Scientist: The target is a CBS domain-containing protein from Chloroflexota.

Target sequence: MATVKELLEEKGYDVWTVSPEMTLREALKLMAEKHIGAVPVLENGQVVGIFSERDFARHAVEFSECLDLEVPVRQLMTHPVYYVNLEQTVDECMAVMTAKKLRHLPVIQEGKLIGLISIGDVVKHILADKQNTIELLEHFLWVNLI

Starting binder: MSKKKKKKKKRKKKIAKKLKKFAKEELLEDIDLVLKAFAFALSDDDDDSGGSVSDADKHDLKQNLELAKSYKKKIKKLQKKIKKIIKAEA

A model of the two together, with the target as the first chain:
């Protein structure tokens, strides 16, 4: 079965991170410049949270009259962090993401952040795999059973 | 019917039953999970922890959602064909 390692080889290993003390303004500017919707929050080499555009949007709706972009990411980030390693399967990632309502999973191997996978990456990969299987089954039925 | 034809018919039925199970368990169930994952990925559900998808990614996801729906239709058509093979060999 396809693994997280294979998914990252297709997607790439590049991952942008922020510190917990980085302001919302700085984090959102980085995310806009890099065209990304979420960033892992790294403290002393460890992933302590994930900050997302949805975290900001939730904050903005809740505190619309008192919105302060100078607060640190730590105050809004999602924690604790669910993560996966390189050996886990893409199907396991989809199961965790849907069960826990997560759109991103950090990939951590031997205590180090290796990459970040999204629900979009996972479903795209699985769909491509199922397309191939459907085509093989159609051919097999036509040649061997019909 | 000759002995060779009976053996071939019985083998076809065995293979068709295995393929019926495969299409349900390995294809249809997985496609249904993918459809649920697409619905989650495109939703504005506030229970989300871990971010949103960009506008470009949303377009790509919508195209893949329609493709997943078409694959579900194909799998159901294949299931019908397999069921007909099983019944015809009864």

Colleague: All structures and binding effects here are computed predictions, not measurements.

Scientist: What does the first step, A16E+F40D+G50W, do to the binder?

Colleague: It is predicted to weaken binding, and no reliable pose emerges. In the binder's first helix, A16 makes no steady contact, but F40 rests against target K101, L102 and R103. Loop residue G50 grazes target S52 and H104. Losing the aromatic ring or crowding the loop could be responsible.

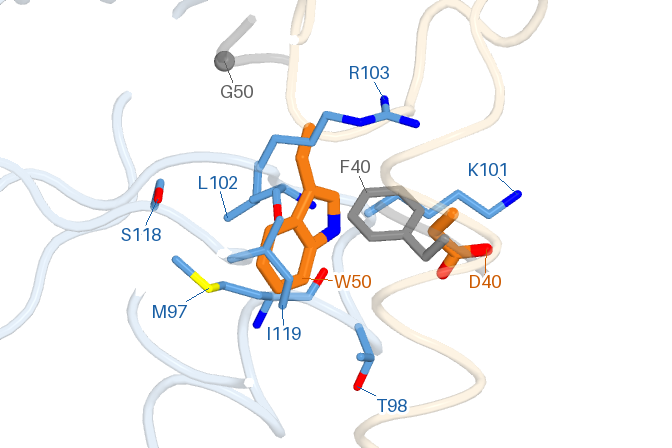
G50W and F40D on the earlier pose, with old side chains gray, new ones orange, and target residues including K101, L102 and R103 blue. Only one of the repeated predictions is pictured each time, with dashes for its possible hydrogen bonds; a bond that most other predictions lack is treated as absent in the text.

Scientist: What about G50N+A68G?

Colleague: The modelled interface improves, making this the working design. Binder N50 lies against target L102 and H104 and hydrogen-bonds to the backbone of R103 and H104. In the second helix, G68 loosens contact with target L127. An amide suits exposed backbone, so N50 seems the likelier contributor.

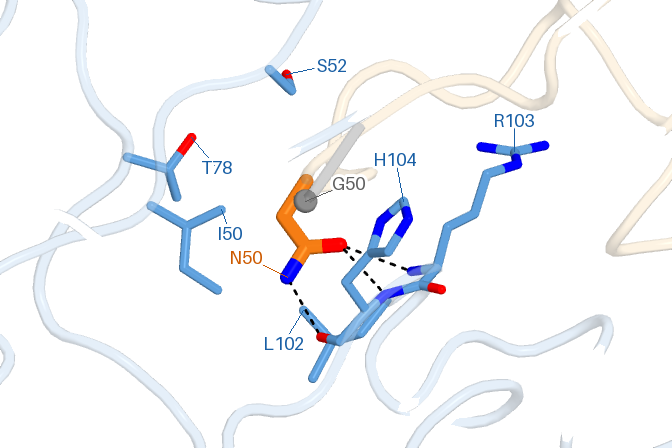
G50N beside target L102, R103 and H104.

Scientist: How does D46E+N50I+D60A fare?

Colleague: It is expected to reduce affinity greatly, leaving the pose uncertain. Isoleucine cannot reproduce N50's side-chain hydrogen bonds, and alanine cannot keep second-helix D60's salt bridge to target K124. Lengthening loop residue D46 may also disturb its pairing with target R103.

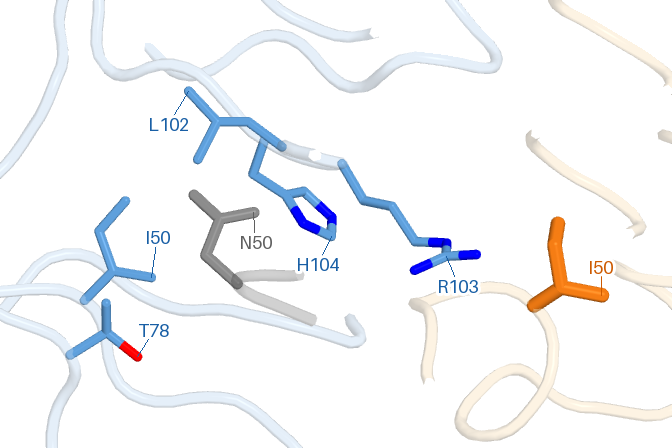
N50I on the earlier pose, near target L102, R103 and H104.

Scientist: And I15V+I75Y?

Colleague: That is computed to be very unfavorable, with no dependable pose. First-helix I15 touches target F140 and L145, while second-helix I75 meets target I134. Valine may reach too little of this hydrophobic surface, or tyrosine may be too bulky.

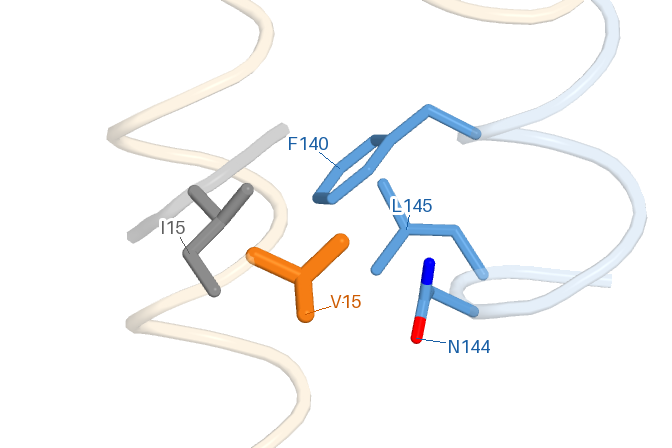
I15V on the earlier pose, near target F140, N144 and L145.

Scientist: What happens with A23D+F40I+I82L?

Colleague: The modelled interface deteriorates sharply, and the binder's placement is unresolved. First-helix D23 would bring charge near target L137, I40 removes the ring beside target L102, and second-helix L82 reshapes a contact with target L141. Both steps replacing F40 suggest its ring matters, though neither isolates it.

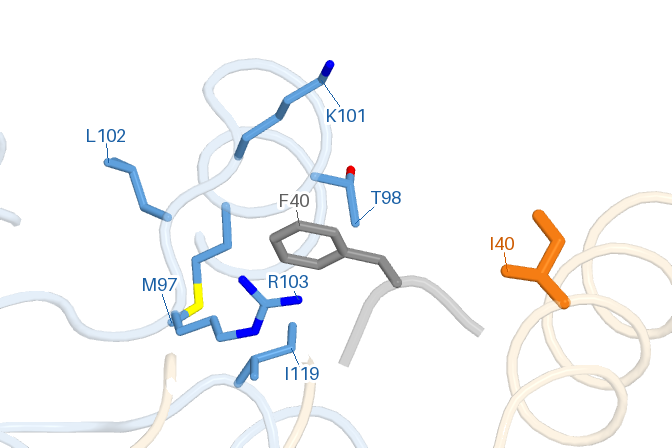
F40I on the earlier pose, near target K101, L102 and R103.

Scientist: What about K12I+I31Y?

Colleague: Binding is predicted to weaken greatly, without a trustworthy pose. Both sit in the first helix, where K12 hydrogen-bonds to target L145's backbone and I31 leans on target K130. Isoleucine lacks lysine's side-chain donor, and tyrosine might crowd the target helix.

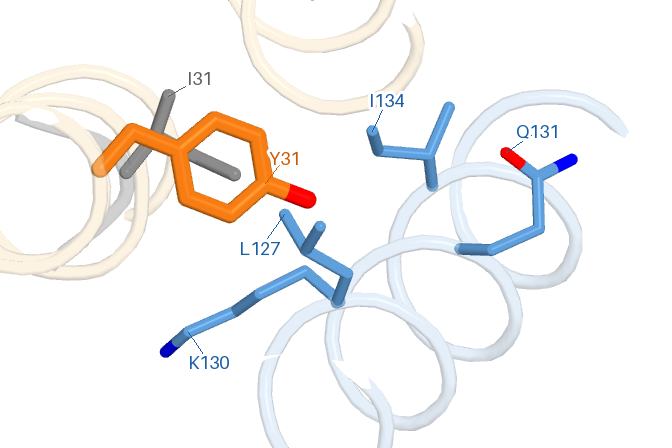
I31Y beside target L127, K130, Q131 and I134.

Scientist: And K4A+D48A+D57E?

Colleague: This step is expected to enhance affinity and is carried forward. First-helix position 4 still has no steady contact, loop A48 touches target K101 as aspartate does, and second-helix E57 now brushes target H104 and S118. The benefit may be indirect: binder D45 gains a salt bridge to target K101 and A41 a backbone hydrogen bond to target R103, although binder S49 loses bonds to target R54 and R103.

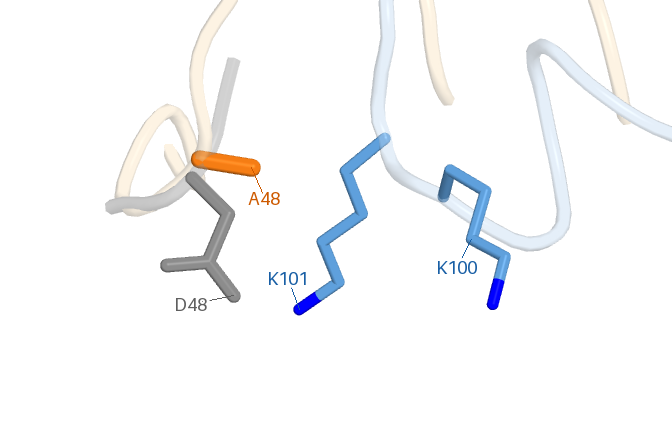
D48A beside target K100 and K101.

Scientist: What does L33K+V53L+Y71L do?

Colleague: It is computed to be favorable and becomes the working design. Second-helix L71 stays against target Q131 and I134 but gives up tyrosine's hydrogen bond to Q131 and contact with L127. First-helix position 33 still grazes target M94, and loop L53 eases away from target R103. Binder K81 gains contact with target I146, while D60 loses its salt bridge. These contacts don't readily explain the gain.

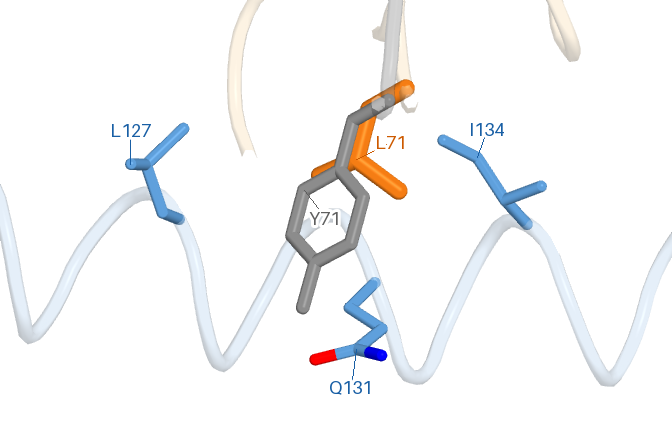
Y71L beside target L127, Q131 and I134.

Scientist: How about F38I+D47E+S52N?

Colleague: These mutations are predicted to strengthen binding, and all are kept. In the loop, E47 forms a new salt bridge with target K101, N52 lightly touches a broader patch, and A48 gains a backbone hydrogen bond to target R54. First-helix I38 retains target V123 but loses L127. Glutamate's longer reach toward a basic patch plausibly helps.

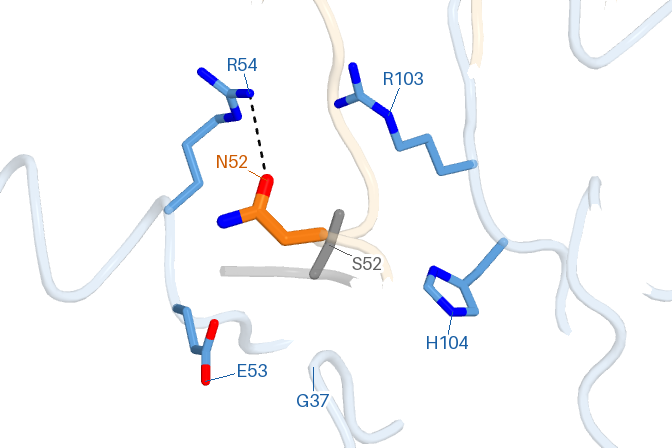
S52N beside target G37, E53, R54, R103 and H104.

Scientist: And S43Q+G68M+L78H?

Colleague: Predicted binding hardly changes, so the working design stands. Loop Q43 keeps the backbone hydrogen bond to target R103. In the second helix, M68 reaches target L127 and H78 adds a hydrogen bond to target E138. Losses elsewhere, including binder L19's contact with target L137, may offset these gains.

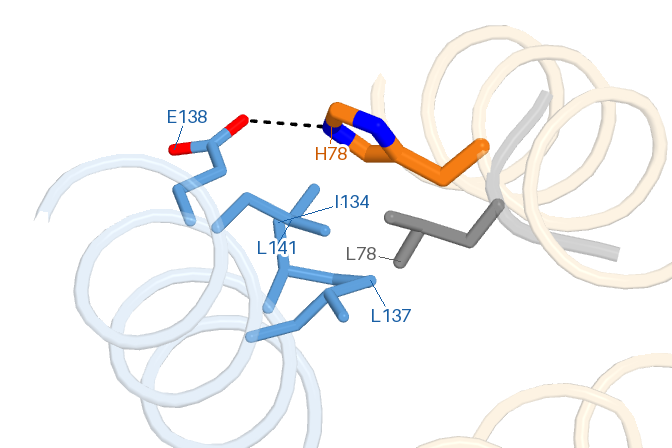
L78H beside target I134, L137, E138 and L141.

Scientist: What comes of A41L+L61Y?

Colleague: The modelled interface deteriorates markedly, and the pose shifts. First-helix L41 keeps alanine's contacts and adds packing against target R103. Second-helix Y61 loses target V123 and only skims R54, I119 and G120. Binder D45 also loses its bonds to target R54 and K101. The extra bulk probably pushes the binder out of place.

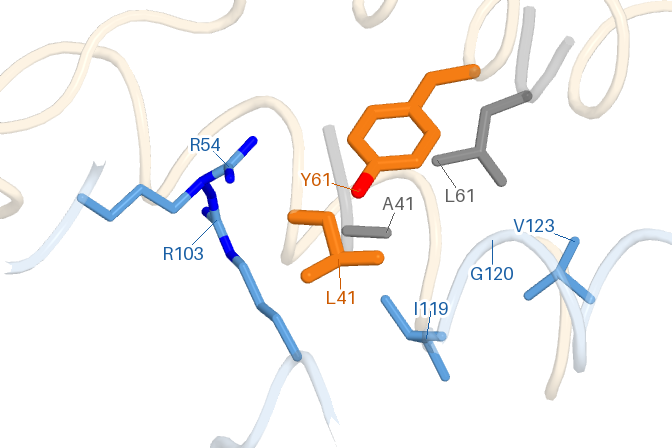
A41L and L61Y among target R54, R103, I119, G120 and V123.

Scientist: What about S49K+D60E?

Colleague: The pair is computed to be roughly neutral and is not kept. Loop K49 extends backbone pairing from target K101 to R103, and E60 restores the salt bridge to target K124. Water may compete with that bridge, limiting its value.

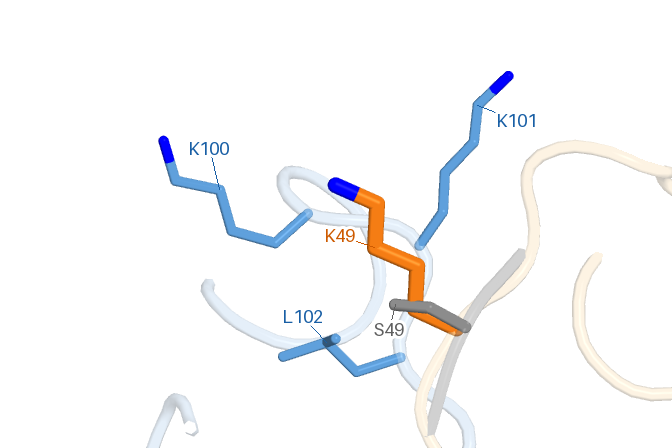
S49K beside target K100, K101 and L102.

Scientist: And D46E+S49K?

Colleague: Expected affinity stays about level, and the working design is unchanged. Binder K49 keeps its backbone bond to target K101 and adds contact with L102, but E46 loses aspartate's salt bridge to target R54. Backbone pairing needs no particular side chain, which may explain position 49's tolerance.

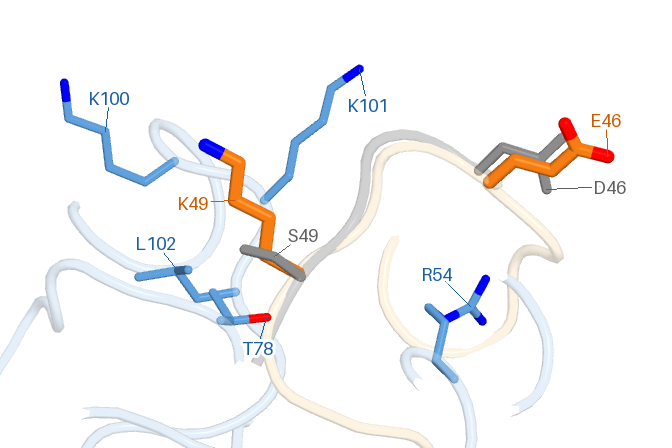
S49K and D46E near target R54, K101 and L102.

Scientist: How does K12Q+D45Q+L71D fare?

Colleague: It is expected to reduce affinity severely, with no convincing pose. Binder Q45 cannot form aspartate's salt bridge to target K101, and Q12 shortens the side chain beside target L145. Binder D71 would put charge where leucine covers target I134, a likely desolvation penalty.

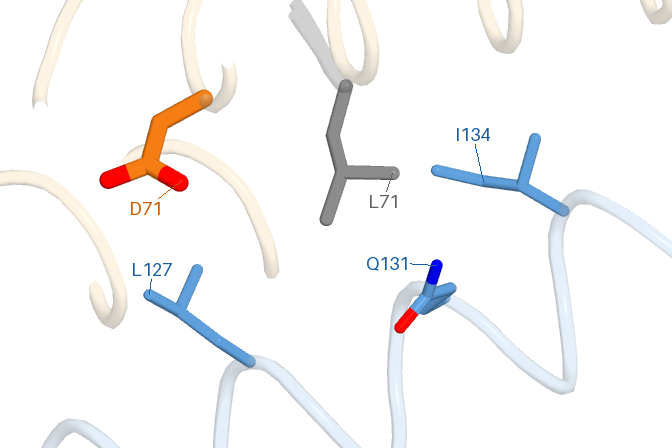
L71D on the earlier pose, near target L127, Q131 and I134.

Scientist: What does H59E+K74R do?

Colleague: The modelled interface is about as good, and neither mutation is kept. Both lie in the second helix. Position 59 remains without steady contact, while R74 stays against target I134 and adds a salt bridge to E138, apparently for little return.

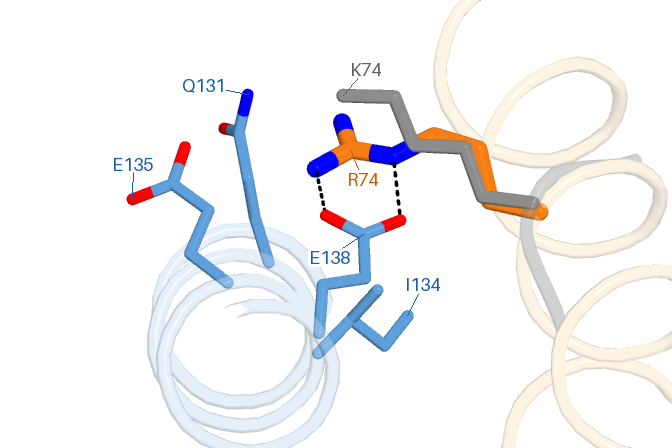
K74R beside target Q131, I134, E135 and E138.

Scientist: And I38F+D44Y+D45S?

Colleague: That is computed to be strongly unfavorable. Binder F38 regains target L127, and loop Y44 newly contacts target R103. However, S45 trades aspartate's bonds to target R54 and K101 for a hydrogen bond to R103, and binder A48 and K81 lose their links to target R54 and I146. Weaker loop anchoring may outweigh the added aromatic contact.

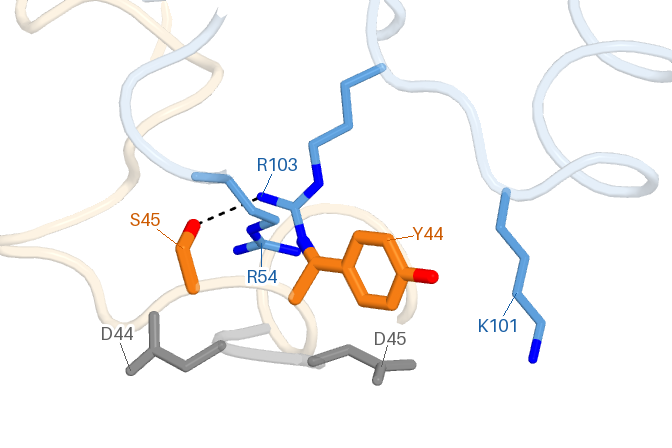
D45S and D44Y near target R54, K101 and R103, with the old binder laid onto the new pose.

Scientist: Which design is best overall?

Colleague: The working design from step nine, predicted to bind far more strongly than the start. It carries K4A+L33K+F38I+D47E+D48A+G50N+S52N+V53L+D57E+A68G+Y71L.

Final binder: MSKAKKKKKKRKKKIAKKLKKFAKEELLEDIDKVLKAIAFALSDDDEASNGNLSDAEKHDLKQNLELGKSLKKKIKKLQKKIKKIIKAEA

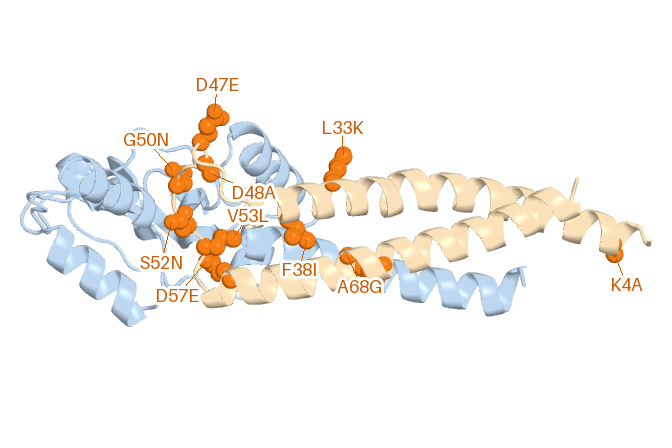
The final complex, with the target pale blue, the binder pale orange and side chains differing from the start as orange spheres.

Scientist: What does this target want from a binder?

Colleague: The predictions favor hydrophobic side chains along the target helix from V123 to L145, supplied by binder I15, L19, L27, I31, V34, I38, L61, L71, I75 and I82. They also favor aromatic F40 beside target L102 and small A41 against target I119. In the loop, they favor acidic D45, D46 and E47 facing target R54 and K101, and N50's amide against target H104's backbone.

Because mutations come in groups, individual preferences are inferences. The predictions argue against extra bulk at binder positions 31, 41, 61 and 75, charge at 71, and replacing F40, D45 or N50. Added salt bridges from binder positions 60 and 74 appear to offer little.